A tyrosine set in a β-strand, amid leucines, an isoleucine and a phenylalanine, marked the site that this nanobody (VHH) faced on its target, a YhcH/YjgK/YiaL family protein from Lactobacillaceae. The structures and outcomes described here were all computed, with each design judged at its modelled interface, and none was measured.

Target sequence, possibly a single domain of the protein: MEYRTEDINNFQFEIHEKRLDLHYIVSGEEQIDVSPDTAFVPVTEYNSDRDIQYVKEPSHYNKVILHAGDFVLIGMHEPHRTNGMVDGKSADVRKIVLKLGKE

Starting nanobody: QVQLQESGGGLVQAGGSLRLSCAASGSTIKNRLSGWYRQAPGKQREFVAISFPRGTIYAGSVKGRFTISRDNAKNTVYLQMNSLEPEDTAVYYCNVFVDLTEYWGQGTQVTVSA

Here is the predicted structure of the unmutated complex.
Amino acid sequence: MEYRTEDINNFQFEIHEKRLDLHYIVSGEEQIDVSPDTAFVPVTEYNSDRDIQYVKEPSHYNKVILHAGDFVLIGMHEPHRTNGMVDGKSADVRKIVLKLGKE
Amino acid sequence: QVQLQESGGGLVQAGGSLRLSCAASGSTIKNRLSGWYRQAPGKQREFVAISFPRGTIYAGSVKGRFTISRDNAKNTVYLQMNSLEPEDTAVYYCNVFVDLTEYWGQGTQVTVSA
């Protein structure tokens, strides 16, 4: 994936039910917000074809700053949002996202 | 062109060990994301092990028995498989990401007999 980072507040929190997400930064930098709180409040119905559901902003979450070579593993039902710019600076990011089974 | 060639598969008795190799050509594997996946007949391909420059992850079913490693001088990714079980029978595939492009080997058959 390749895109330009933005103010992370432009993005909704989401969860997945069937797969874990692995995000690996090839170049650039990105903020990813992740909550370990799986007691999320749904905003949309679960889309089984895309394995996605949007949720309300959790009451607390961690800001994870990723640079080239860094990765984060996001669990099922963990609210998260991506594409956040670092230090207020919009920039290009190139990353690999893998959808991994729970086994 | 990047090419991956797996080797080391075969027939082994339960409890045995095998070491799979994935030789890469056309690009270095140094500092690349690489991994091993497997597909049993009638099942979806599943991840086995993934290696990053700074860490590894394993599928729960193989953790403690399998070890992914690499030899940058030989441009090769390895999968050491110990304590093999009949449920490990599958075609094993390696992959490597060069930049954002994913490359796959052709696969090597591993068969574990009871």

Residues are numbered sequentially along each chain, without an antibody numbering scheme. Both chains had a leucine at position 100, and changes always refer to the binder.

In the starting model, binder residues L33 (CDR1), F52 and P53 (CDR2) gathered around the target's Y24. From CDR3, F97 lay on the target's I96 and L98, while D99 formed a salt bridge with its R94. The binder's F47 (framework) and I50 (CDR2) rested on target L100. Each variant was compared with the template, meaning the best design up to that point.

P53V/L100Y replaced the CDR2 proline that rested on target Y24 and the CDR3 leucine that lay against target E2, V26, R94 and K95. The variant ranked far lower than the starting design. It could not be placed on the target reliably, so there were no new contacts to read. Losing the proline's backbone constraint or adding a bulky ring in CDR3 could each have contributed.

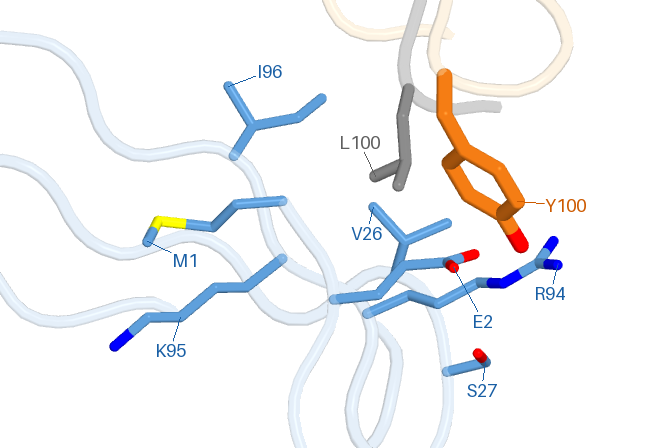
The L100Y change near target E2, V26, R94 and K95, with the old side chain in gray, the new one in orange and target residues in blue. Here and below, any dashes link polar atoms that lie close in one sampled model; some don't hold up in repeat predictions, and the text doesn't count them.

A59K/L100E put a lysine in CDR2, where alanine had grazed target E103, and exchanged the same CDR3 leucine for an acid. This pair came out behind in the prediction. K59 formed a salt bridge with E103, and binder I57 reached target L22, but E100 only brushed target M1 and R94, and the bridge from binder D99 to R94 disappeared. The new ion pair apparently did not make up for the losses in CDR3.

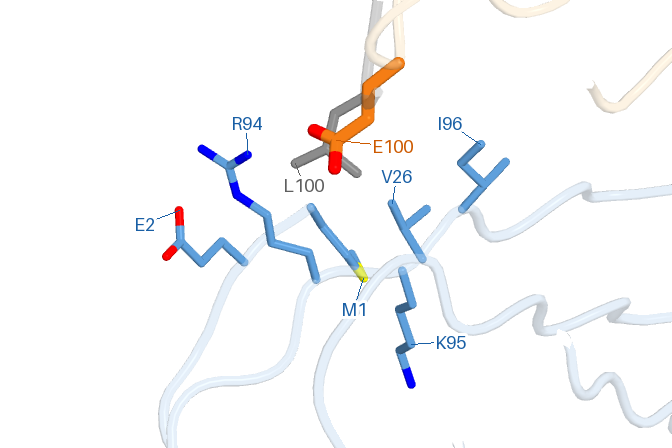
L100E beside target M1, E2, V26 and R94.

L33K/L100Y combined the tyrosine at 100 with a lysine in CDR1, in place of a leucine that had lain on target Y24 and I96. It underperformed badly in silico and yielded no dependable model of the complex. A charge is costly to bury against such nonpolar side chains, although its effect could not be separated from the tyrosine's.

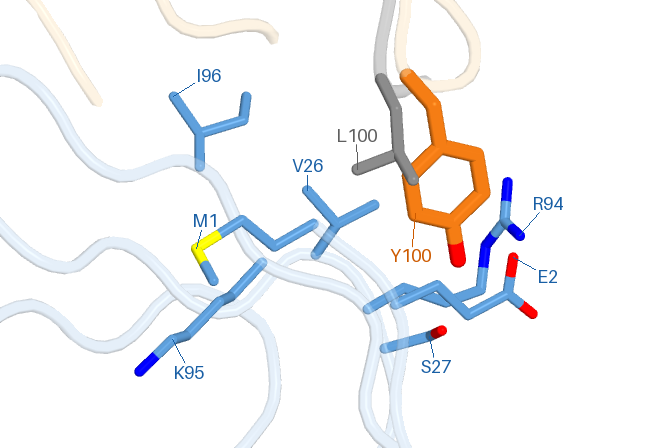
L100Y laid onto the template's pose, with target E2, V26, R94 and K95.

I50L/L100Y tried the tyrosine again, alongside a conservative swap of the CDR2 isoleucine that touched target L100. The variant was expected to reduce affinity. L50 kept that contact, and binder I57 gained target F71 and L73. Y100 lay against target R94 and hydrogen-bonded to it, but gave up the leucine's hold on E2, V26 and K95, and binder D99 lost its salt bridge. The ring may have engaged the arginine at the expense of the surrounding interactions.

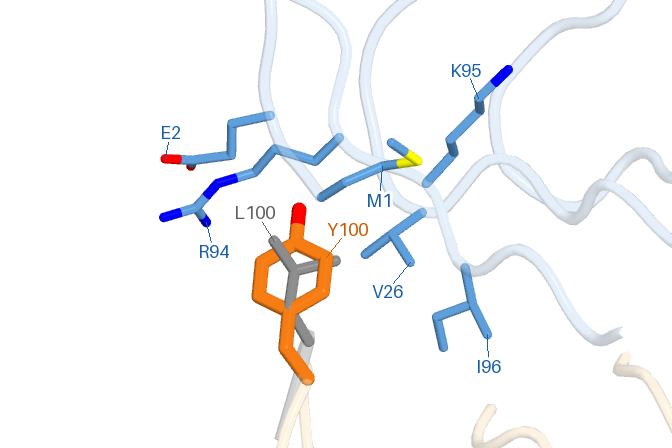
L100Y with target V26, R94, K95 and I96.

F52L/L100A shrank two side chains: the CDR2 phenylalanine that spanned target L22, Y24 and F71, and the CDR3 leucine beside V26 and R94. It ranked about level with the template and was not adopted. L52 kept the phenylalanine's partners, and binder I57 settled onto target L22 and L73. A100 made only glancing contact with target R94 and I96, and the D99 salt bridge was lost. Better packing in CDR2 may have offset a looser CDR3.

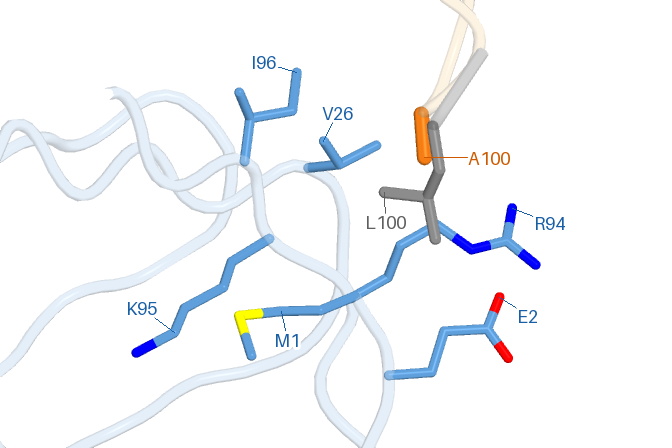
L100A near target V26, R94 and I96.

D99N/L100R neutralized the aspartate paired with target R94 and put an arginine in place of the adjacent leucine, which had lain against R94 and K95. The variant came out far behind in the prediction, with no trustworthy placement on the target. Removing a negative charge and adding a positive one beside these basic residues probably worked against the local electrostatics.

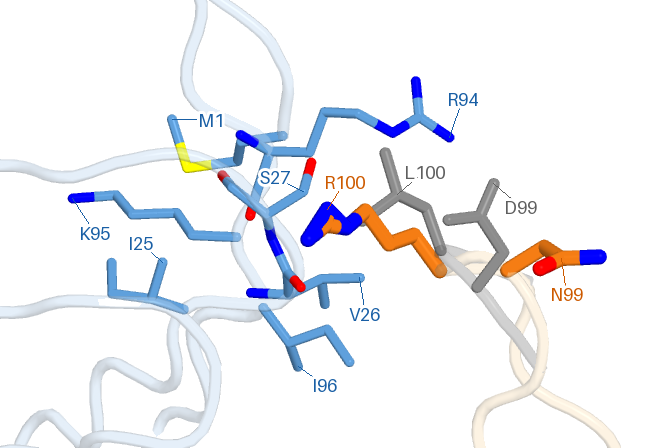
D99N/L100R laid onto the template's pose, beside target V26, R94 and K95.

F52Y/F97L altered the phenylalanines that covered target L22, Y24 and F71 from CDR2 and target I96 and L98 from CDR3. It ranked much lower, and its position on the target was uncertain. The added hydroxyl at 52 may have lacked room or a partner, or leucine at 97 may have covered too little of the strand.

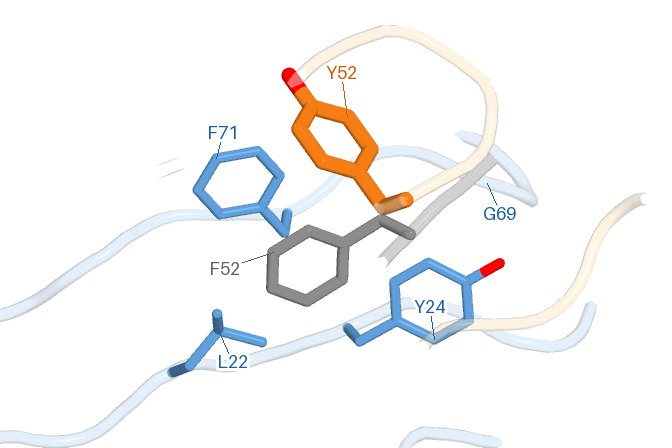
F52Y among target L22, Y24, G69 and F71.

N31D/L33P changed CDR1, where the asparagine had skimmed target Y24 and the leucine had lain on Y24 and I96. The variant outperformed the starting design in silico and became the template. D31 still only skimmed Y24, while P33 stayed against the tyrosine and let go of I96. Binder I57 gained target L22. Proline can stack on an aromatic ring and stiffen a loop, which may have helped, but the contacts did not clearly explain the gain and neither change was tested alone.

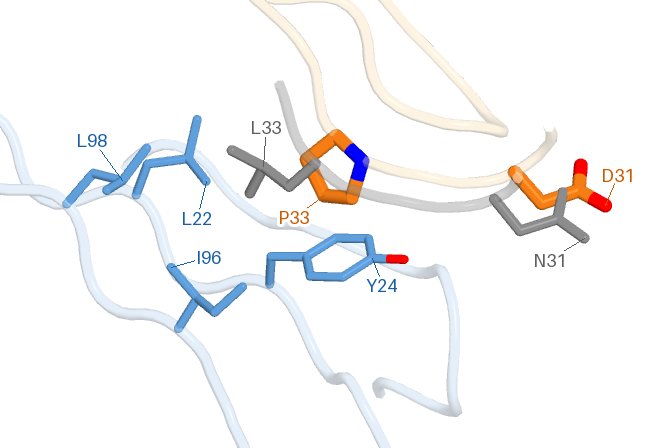
N31D/L33P with target L22, Y24, I96 and L98.

On this template, D31E/D99F lengthened the CDR1 acid at the edge of target Y24 and swapped R94's salt-bridge partner for an aromatic ring. The pair was expected to reduce affinity sharply. E31 remained peripheral, F99 made only faint contact with target V26 and I96, and binder I50 came away from target L100. The ring seems to have given up an ion pair without finding much packing in return.

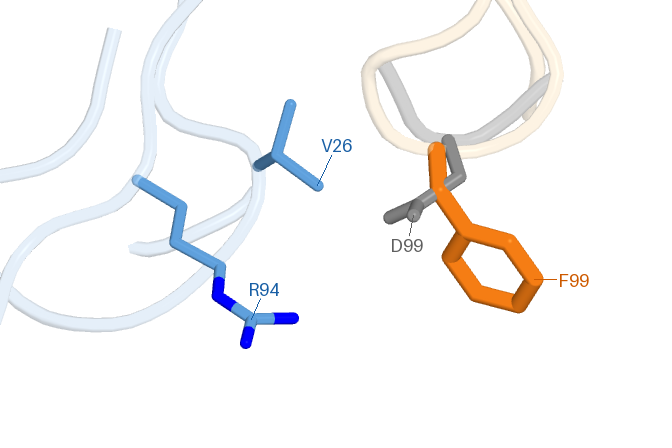
D99F next to target V26 and R94.

G55N/D99G gave a side chain to a CDR2 glycine that had just reached target F71, and removed the aspartate side chain that bridged to target R94. This variant also underperformed by a wide margin in silico. N55 lay against F71, but G99 scarcely touched target I96. Elsewhere, binder I50, F52 and P53 lost target L100, F71 and Y24, respectively. Beyond the missing salt bridge, moving glycines in and out of loops may have altered their shapes and unseated CDR2.

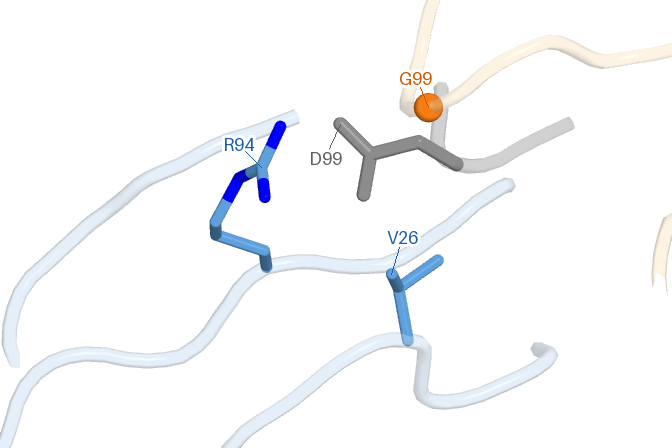
D99G with target V26 and R94.

F52L/P53L placed leucines at adjacent CDR2 positions, where phenylalanine had covered target L22, Y24 and F71 and proline had touched Y24. It was expected to enhance affinity and became the template, carrying N31D/L33P with it. L52 retained the ring's partners, and L53 extended from Y24 to target G69. Binder I57 added target L73, although I50 slipped off target L100. The leucines probably let CDR2 fit this nonpolar surface more closely. I57 had also reached L73 in the earlier F52L variant, but the gain could be credited only to the pair.

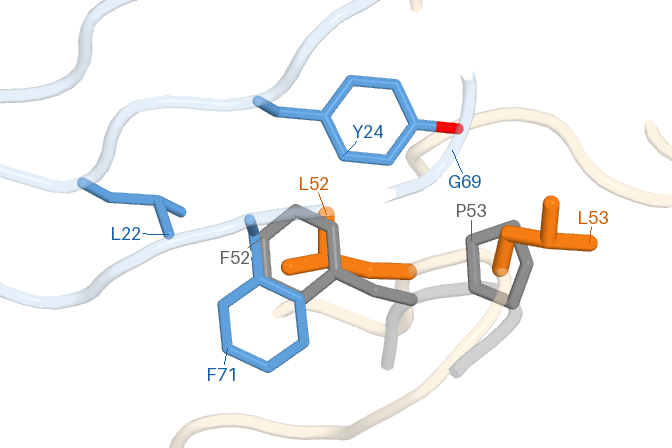
F52L/P53L against target L22, Y24, G69 and F71.

I50F/I57L changed the isoleucines flanking that part of CDR2. I50 had by then only light contact with target L22 and L98, whereas I57 lay across L22, F71 and L73. The variant ranked far below the new template. F50 reached L98, but L57 kept only L22. Isoleucine's branching may have suited F71 and L73 better, or the larger ring at 50 may have pushed the strand away from them.

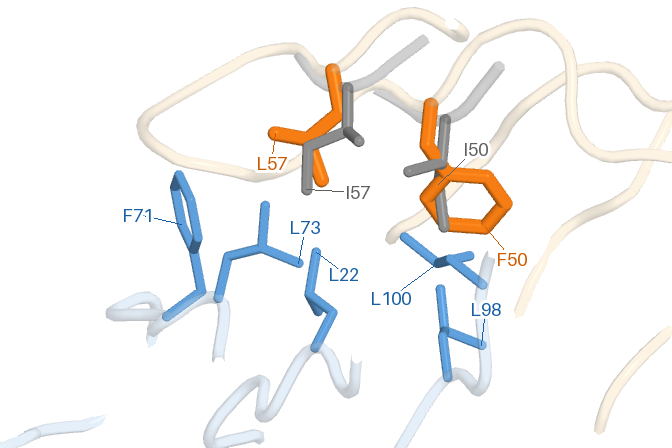
I50F/I57L near target L22, F71, L73, L98 and L100.

L52I/D99N moved the branch point of the side chain seated on target L22, Y24 and F71, and removed the charge that paired with target R94. The prediction put it far behind, without a credible arrangement of the complex. Branching next to the backbone may have fitted poorly at 52, and an amide could not supply the aspartate's salt bridge.

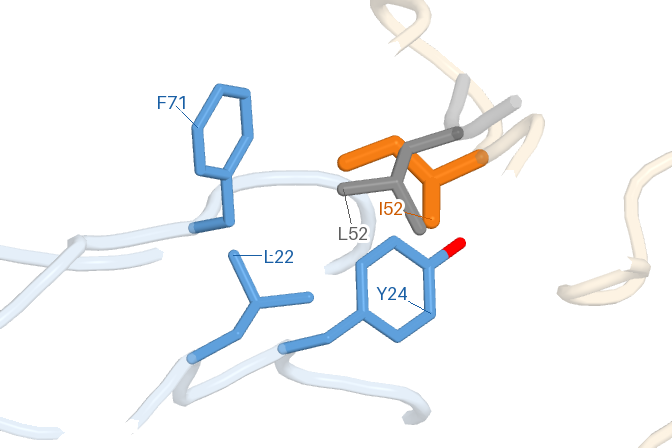
L52I with target L22, Y24 and F71.

G55F/F97Y put a ring on the glycine near target F71 and a hydroxyl on the phenylalanine lying over target I96 and L98. A large reduction in affinity was expected. F55 lay on F71, Y97 kept both partners, and the binder's framework Q44 met target E103. However, binder I57 lost target L73, and the D99 salt bridge broke. The added bulk may have shifted the binder enough to disturb established contacts.

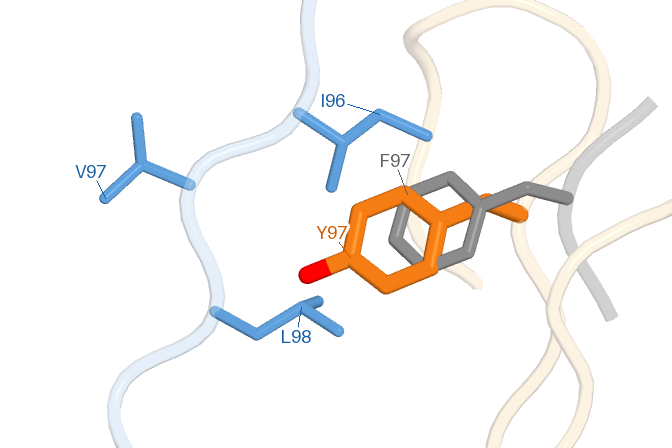
F97Y over target I96, V97 and L98.

L53P/L100K restored proline where leucine had touched target Y24 and G69, and replaced the CDR3 leucine on target V26, R94 and K95 with lysine. It ranked far lower, and no reliable binding geometry emerged. The reversion probably gave up packing in CDR2, while the lysine would have brought a positive charge close to R94 and K95.

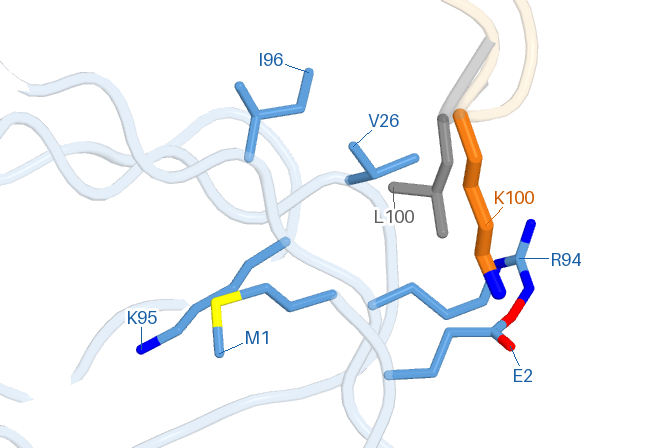
L100K laid onto the template's pose, near target V26, R94 and K95.

F97E/E102Q made two changes in CDR3, one at the ring on target I96 and L98 and the other at a glutamate with no consistent target contact. The variant underperformed severely in silico and could not be positioned with confidence. An acid facing those aliphatic side chains was the likelier cause, since it would shed water without gaining a charged partner.

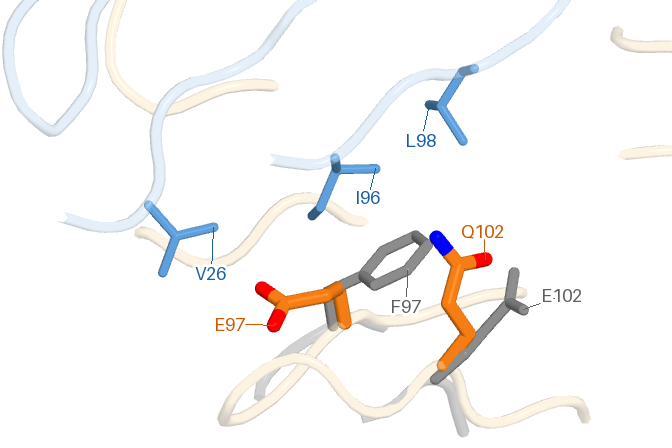
F97E/E102Q with target V26, I96 and L98.

The best design overall was N31D/L33P/F52L/P53L. It ranked far higher than the start, with a predicted interface of moderate confidence.

Final nanobody: QVQLQESGGGLVQAGGSLRLSCAASGSTIKDRPSGWYRQAPGKQREFVAISLLRGTIYAGSVKGRFTISRDNAKNTVYLQMNSLEPEDTAVYYCNVFVDLTEYWGQGTQVTVSA

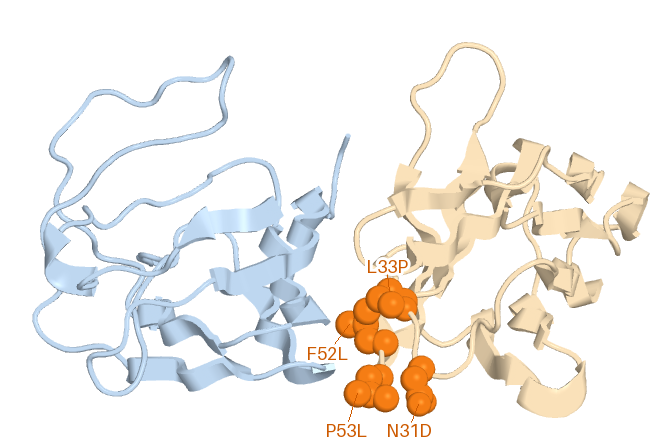
The final complex, with the target in pale blue, the binder in pale orange and the side chains that differ from the start as orange spheres.

Against this target, the predictions favored close nonpolar packing on the strands around Y24. The binder supplied it with P33 and L53 on the tyrosine, L52 across L22, Y24 and F71, and I57 across L22, F71 and L73. Binder F97 covered target I96 and L98, and F47 covered target L100.

At the edges, the favored design used complementary charges. Binder D99 paired with target R94, next to a binder leucine at 100 that lay on V26, R94 and K95. Every variant that replaced D99 ranked far lower, although F52L/L100A lost the bridge at no net cost. Binder R54, never varied, formed a salt bridge with target D70 and hydrogen-bonded to the backbone of A68 and G69.

Changes always came in pairs, so the cautions for single positions are inferences. The predictions argued against charges at binder positions 33 and 97, tyrosine or a charged residue at 100, tyrosine at 52 or 97, isoleucine at 52, and replacing G55. They favored keeping the acid at 99 and the isoleucine at 57, with proline at 33 and leucines at 52 and 53.